Researcher: The target is a Dictyoglomus protein with an IS4-like transposase domain, and our sequence may be just one domain of it. The site is mostly strands, with neighbouring loops and a short helical stretch. The binder is a nanobody, and both chains are numbered sequentially.

Target: MILLIESISLLLPLIPKGTVFIFDREFTYRRLMEFLKDKGMNFVIRLKKNVYVNEKLITMLPKGIYEGVLIHGIVANVYIRGYEVINGKEDFYAYVTSLPKESIE

Starting binder: QVQLQESGGGLVQPGGSLRLSCAASGSISSFSFLGWYRQAPGKQRELVAAIIIGVITEYADSVKGRFTISRDNAKNTVYLQMNSLKPEDTAVYYCTAERLRTGREYWGQGTQVTVSS

Here is the predicted structure of the unmutated complex.
Amino acid sequence: MILLIESISLLLPLIPKGTVFIFDREFTYRRLMEFLKDKGMNFVIRLKKNVYVNEKLITMLPKGIYEGVLIHGIVANVYIRGYEVINGKEDFYAYVTSLPKESIE
Amino acid sequence: QVQLQESGGGLVQPGGSLRLSCAASGSISSFSFLGWYRQAPGKQRELVAAIIIGVITEYADSVKGRFTISRDNAKNTVYLQMNSLKPEDTAVYYCTAERLRTGREYWGQGTQVTVSS
Repeated sequence: MILLIESISLLLPLIPKGTVFIFDREFTYRRLMEFLKDKGMNFVIRLKKNVYVNEKLITMLPKGIYEGVLIHGIVANVYIRGYEVINGKEDFYAYVTSLPKESIE
Repeated sequence: QVQLQESGGGLVQPGGSLRLSCAASGSISSFSFLGWYRQAPGKQRELVAAIIIGVITEYADSVKGRFTISRDNAKNTVYLQMNSLKPEDTAVYYCTAERLRTGREYWGQGTQVTVSS
């Protein structure tokens, strides 16, 4: 975590404001999301299935777009795709994002 | 109602390439999910590649580095470029699009891809 934030910080002068950072599900940290927003950046991060959205387990929520919800201690937008079969296995797909609802509809 | 029509399937030798196209009868720029699924006989339908919320590309591990999903919003068309094809890629490929706001989900009729010596 600390090395990732430090590495991004070193590159910030070269990165345009509003750039969308894309991360896999091991990167759903409040500090990372807060850091990116503070620096005028956007993110999309894949979510694990053991995550809570507005105090409900994410796998109990229907597929859809959830605007302004509480997740990992921050307010953000969440896209829930649900379960998909990939590589012959069922897996769960959802994303937290700083992008506005209008950009993800 | 949006209609999806796949094309570009066919018979190809191992190691060959194909480009699948999915033409939509309406705008695709506002769909929250644009995807390609495949189904081989006797197997579950599975996700191959998707463009999600306009910015995320997801791929099945078995196709990463070989397949590329893309779109052309001006032509209302989604593509799947398939390189280094293998016999295990043999399947019917389906194009899908979904608007999560309305819950509307659209599917093409499918196109056969056969990879065989």

Modeller: Every structure and outcome here is computed, with no affinity measurement behind it. Each step is compared with the reference, the best design so far, and its swaps carry forward only if they improve on it.

Researcher: Suppose the binder carries F33Y in CDR1. Does it become a poorer binder?

Modeller: Yes, it is predicted to be poorer. F33 rests against target R81, and the tyrosine variant has no reliable pose. The added hydroxyl may fit badly there.

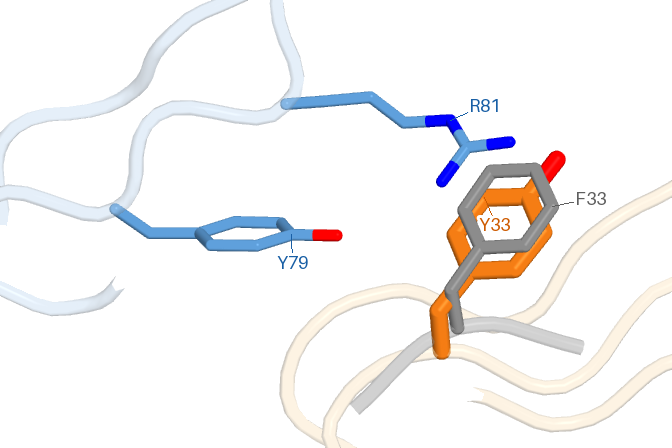
F33Y near target Y79 and R81, with the old side chain gray, the new one orange and target residues blue. Throughout, dashed lines are the polar contacts of just the one model drawn; a bond that most other predictions lack is treated as absent in the text.

Researcher: Is the binder improved by E58S in CDR2?

Modeller: It appears not; predicted binding worsens sharply. E58 lies against target Y93 and hydrogen-bonds to Y95. Serine is probably too short for either role, and no convincing complex emerges.

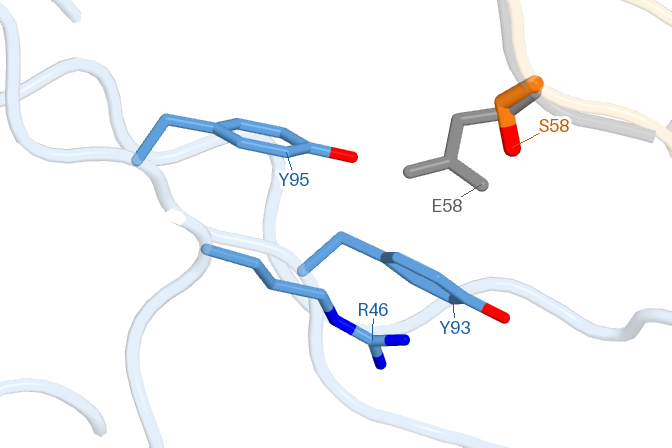
E58S near target R46, Y93 and Y95.

Researcher: How do S30N, I53V and Y59S look together?

Modeller: Poor; modelled binding deteriorates and the pose becomes uncertain. I53 sits against target V44, Y79 and I104, whereas S30 only grazes target E105 and Y59 has no stable contact. Shrinking I53 is a plausible cause, but nothing isolates it.

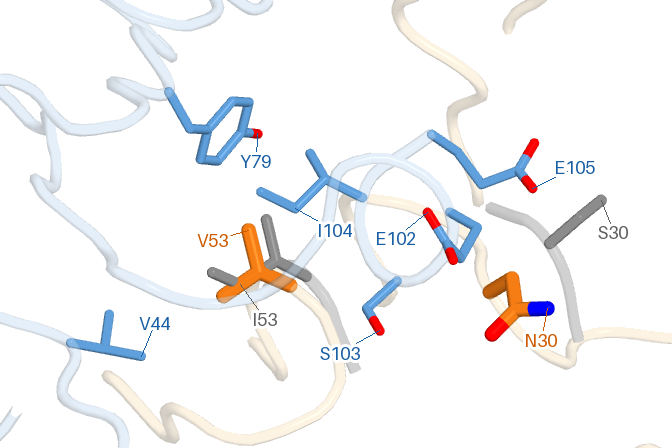
I53V and S30N near target V44, Y79, I104 and E105.

Researcher: Does the L100N variant, in CDR3, bind more tightly than the reference?

Modeller: No; binding is predicted to be weaker. L100 covers target G64, I65 and Y79. A short polar amide likely suits that patch poorly, and the variant finds no dependable pose.

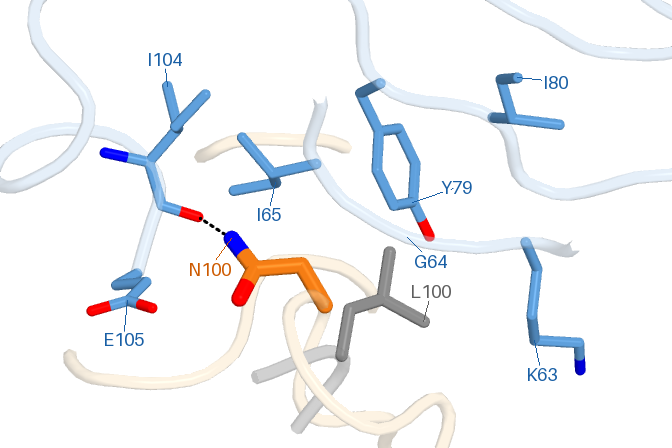
L100N near target G64, I65 and Y79.

Researcher: Sort E98A into a bin: stronger, weaker or no change.

Modeller: Much weaker, by prediction, with no trustworthy pose. Binder E98 forms salt bridges with target K63 and R81, and alanine has no charge to offer them.

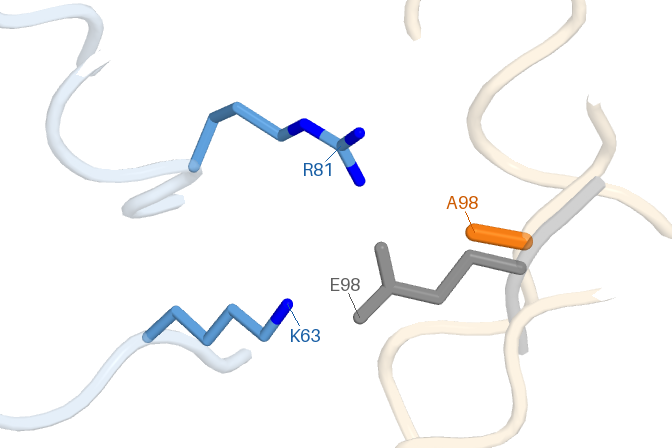
E98A near target K63 and R81.

Researcher: Suppose I56D is present. Does binding suffer?

Modeller: Yes, it is expected to. I56 nestles against target V44 and Y95, where a charge is probably costly to bury. The aspartate variant cannot be placed with confidence.

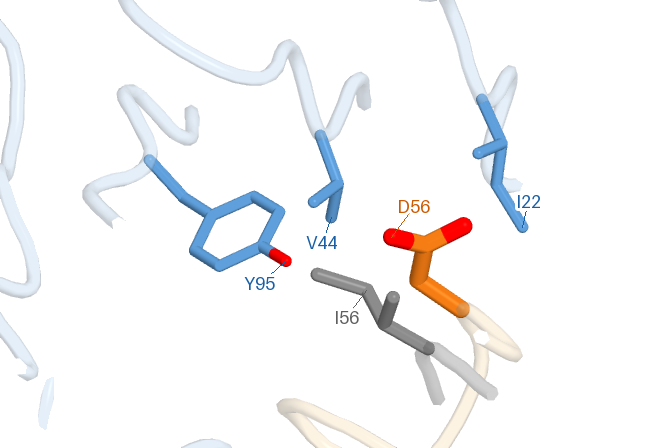
I56D near target I22, V44 and Y95.

Researcher: Is the binder improved by E98D?

Modeller: It appears not; predicted binding hardly changes. Aspartate keeps the salt bridges to target K63 and R81, suggesting that charge matters more than length. Binder E105 also pairs with R81, while binder Q44 leaves target V85.

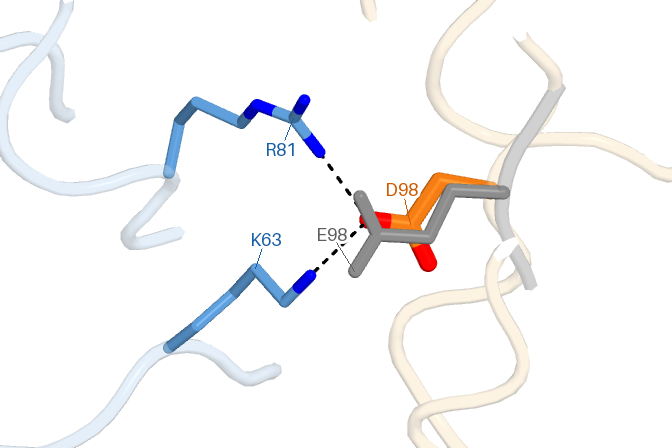
E98D near target K63 and R81.

Researcher: How does V55P look for binding?

Modeller: Poor; computed binding declines and the pose is unresolved. V55 only brushes target I22, V44 and L99, so lost contact explains little. Proline may distort the CDR2 backbone.

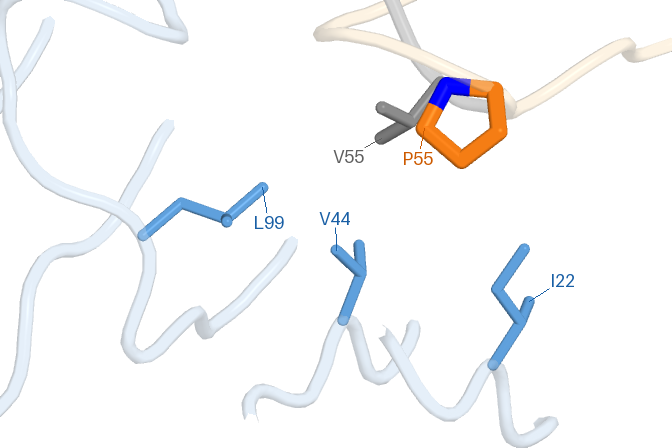
V55P near target I22, V44 and L99.

Researcher: Does a variant with S30H, V55E and I56A bind more tightly?

Modeller: No, predicted binding is essentially unchanged. H30 skims target E102 and E105, E55 lies against V20 and V44, and A56 keeps only a light touch on V44 and Y95. New contacts, including a salt bridge from binder E58 to target R46, may compensate.

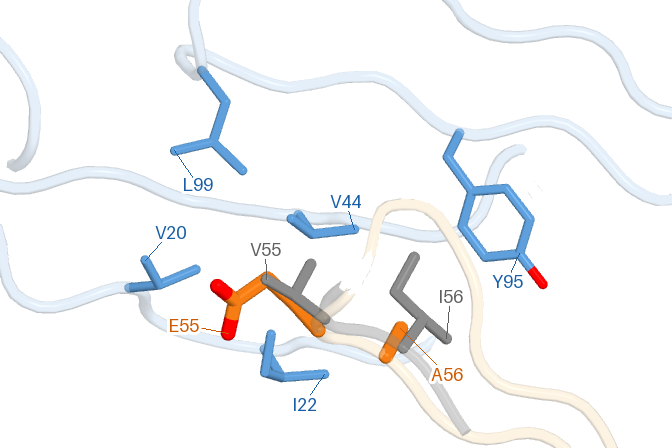
V55E and I56A near target V20, I22, V44 and Y95.

Researcher: Which bin for F33L, I53T and Y59L together?

Modeller: Much weaker in the prediction, without a credible pose. The ring against target R81 goes, and a smaller, polar residue faces V44, Y79 and I104. Either could hurt, but the swaps cannot be separated here.

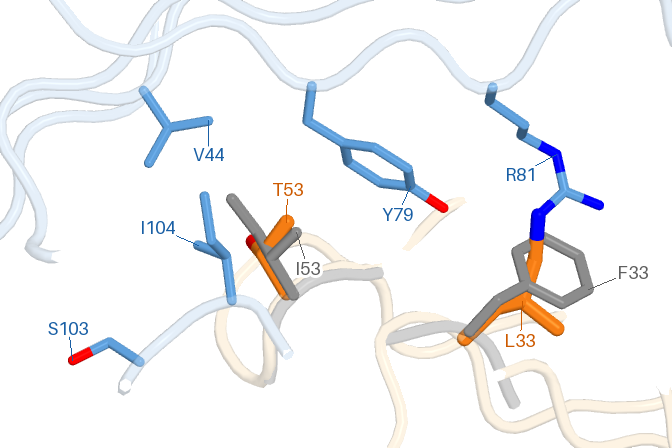
I53T and F33L near target V44, Y79, R81 and I104.

Researcher: Suppose we have L100E. Is the binder poorer?

Modeller: Yes, far poorer as modelled, and the pose is uncertain. An acid replaces the leucine on target I65 and Y79, and nearby target E105 may repel it.

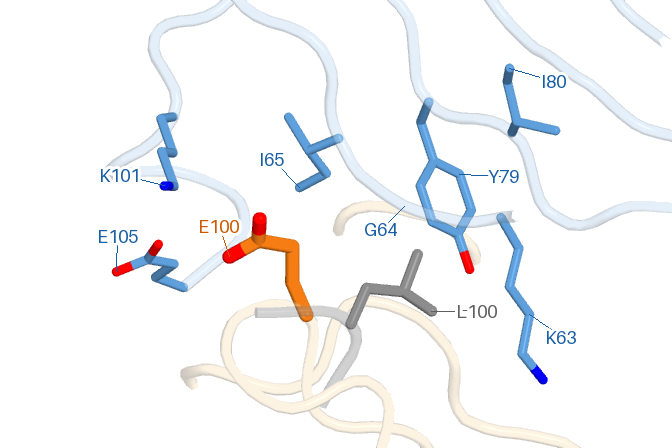
L100E near target I65, Y79 and E105.

Researcher: Is the binder improved by F31R, Y59L and G103L?

Modeller: It appears so; predicted binding improves, making this the reference. None of the old residues holds a steady contact. Now R31 lies against target S103 and I104, L103 grazes target K63, and L59 stays clear. Binder V55 also gains target I22, and binder R99 gains target E105. The credit belongs to the set for now.

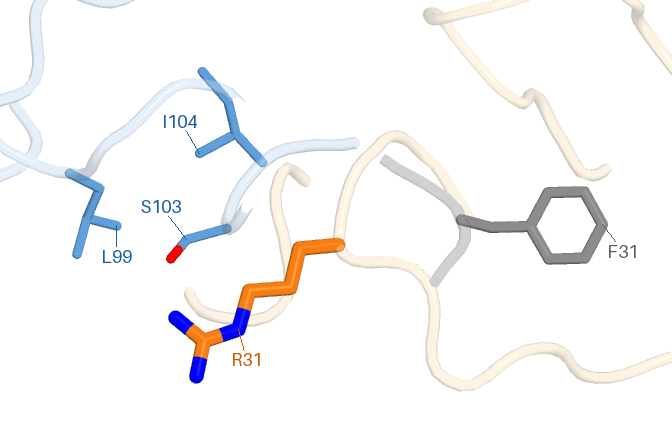
F31R near target L99, S103 and I104, with the old binder laid onto the new pose.

Researcher: How does the reversal L59Y look?

Modeller: Unremarkable, with modelled binding unchanged. Tyrosine merely brushes target I86, so the previous gain probably comes from R31, L103 or both. The reference keeps L59.

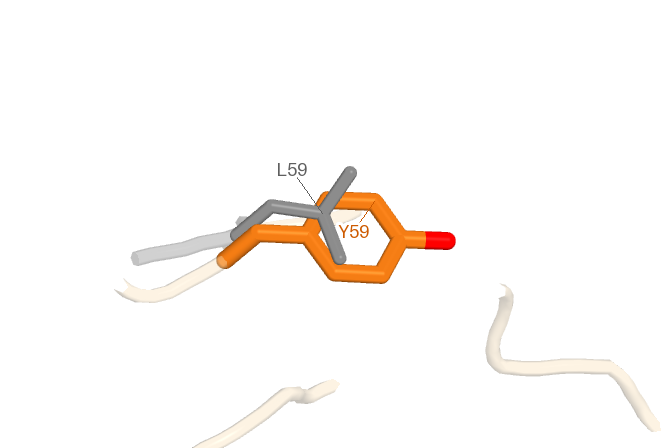
L59Y, with no target residue close enough to be drawn.

Researcher: Does a variant with F33W, L100K and E105M bind more tightly?

Modeller: No; predicted binding is far weaker, with no reliable pose. A bulkier ring faces target R81, lysine replaces the leucine on I65 and Y79, and binder position 105 loses the charge that pairs with target K63. No single swap can be blamed.

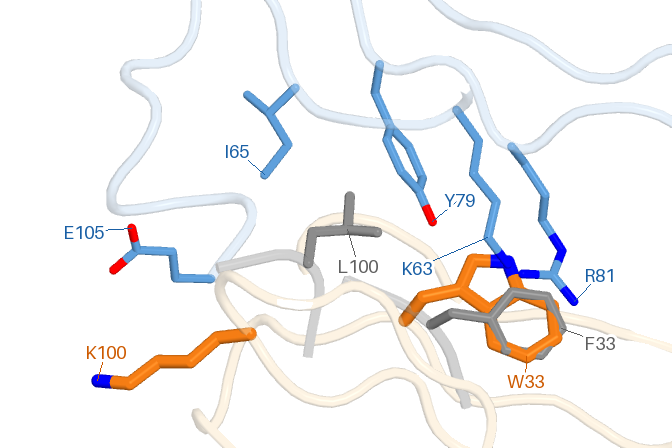
L100K and F33W near target I65, Y79, R81 and E105.

Researcher: Which bin for E98A on the current reference?

Modeller: Again much weaker, by prediction, and the pose is in doubt. The added contacts apparently cannot replace the salt bridges to target K63 and R81.

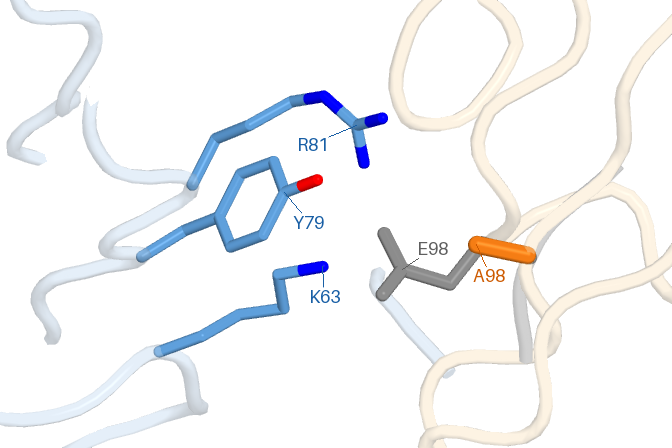
E98A near target K63, Y79 and R81, with the variant laid onto the earlier design's pose.

Researcher: Suppose R31F, I53A and L59Y are present. Is the binder poorer?

Modeller: Yes, it is predicted to be much poorer, with no convincing complex. R31 and I53 both meet target I104, with R31 also on S103 and I53 on Y79. Since L59Y alone is neutral, suspicion falls on the other swaps.

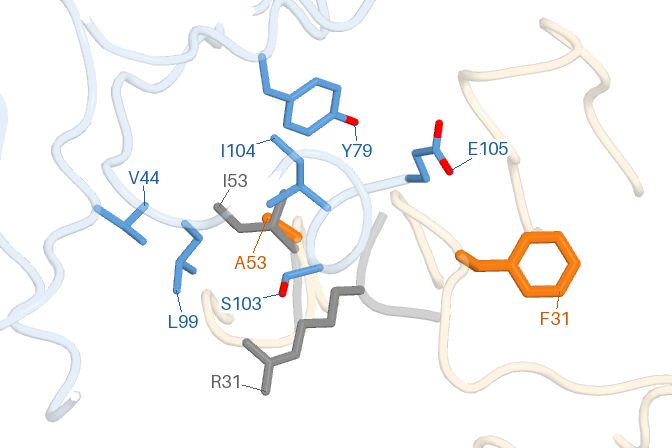
I53A and R31F near target Y79, S103 and I104.

Researcher: Is the binder improved by R101Y?

Modeller: It appears not; computed binding stays about level. Tyrosine keeps the arginine's contact with target E105 and hydrogen-bonds to target K101, so a positive charge seems dispensable here.

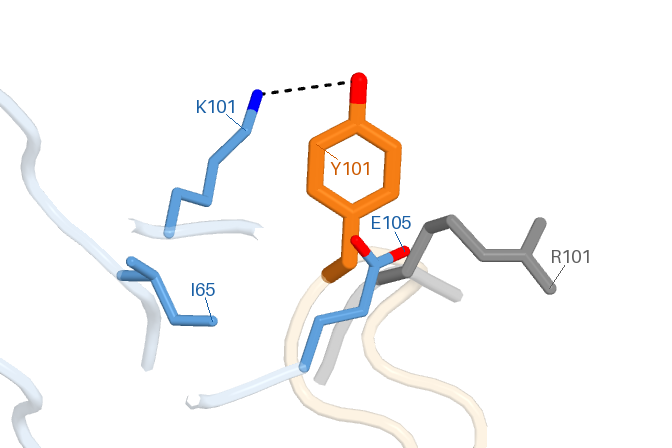
R101Y near target I65, K101 and E105.

Researcher: How does E105D in the binder look?

Modeller: Promising: predicted binding improves, and this becomes the reference. Glutamate pairs with target K63, while aspartate bridges both K63 and R81, perhaps because the shorter chain positions its charge better. Binder S32 gains target Y79 and binder I56 gains I22, though some hydrogen bonds to target N87 go.

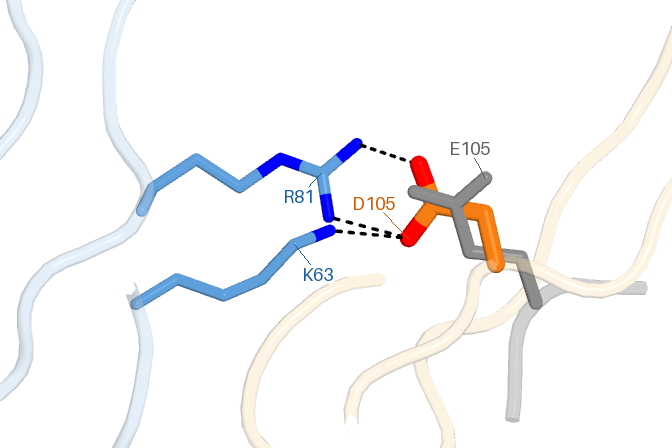
E105D near target K63 and R81.

Researcher: Does L100K alone bind more tightly than this reference?

Modeller: Yes, far more tightly in the prediction, so it carries forward. Leucine, by now touching only target I65, gives way to a lysine lying against target E105. Binder R31 gains hydrogen bonds to the backbone of target E102 and E105. Opposite charges may help, although no salt bridge appears for K100. The earlier loss with lysine probably reflects its companion swaps or the different reference.

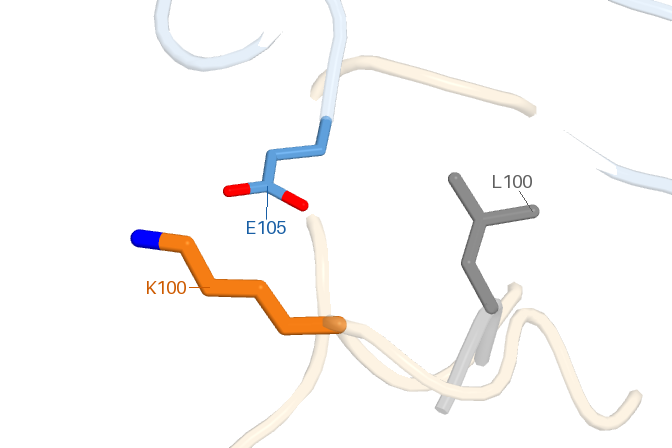
L100K near target E105, with the old binder laid onto the new pose.

Researcher: Which design is best overall?

Modeller: That one, with F31R, Y59L, L100K, G103L and E105D. It has a confident modelled interface and is predicted to bind far better than the start.

Final binder: QVQLQESGGGLVQPGGSLRLSCAASGSISSRSFLGWYRQAPGKQRELVAAIIIGVITELADSVKGRFTISRDNAKNTVYLQMNSLKPEDTAVYYCTAERKRTLRDYWGQGTQVTVSS

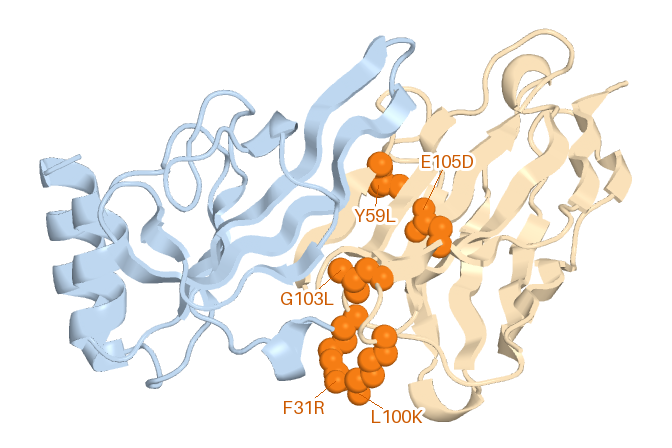
The final complex, with the target pale blue, the binder pale orange and side chains that differ from the start as orange spheres.

Researcher: What does this target want from a binder?

Modeller: The predictions favor acids at binder 98 and 105 facing target K63 and R81, with either acid at 98 and aspartate preferred at 105. They favor R31 and K100 along the target's E102 to E105 stretch, in a design where binder L103 covers G64, I65 and Y79, the patch L100 holds at the start.

They also favor keeping F33 against target R81, a long side chain such as E58 against Y93, and hydrophobic I52, I53 and I56 over V44, Y79 and Y95, though the evidence for I53 comes from combined swaps and I52 is untested. Binder framework residues, including Y37, L47 and D61, hold target E84 to N87, also untested. Binder positions 59 and 101 look tolerant.

They disfavor removing the charge at binder 98, serine at 58, tyrosine at 33, proline at 55, aspartate at 56, and asparagine or glutamate at 100.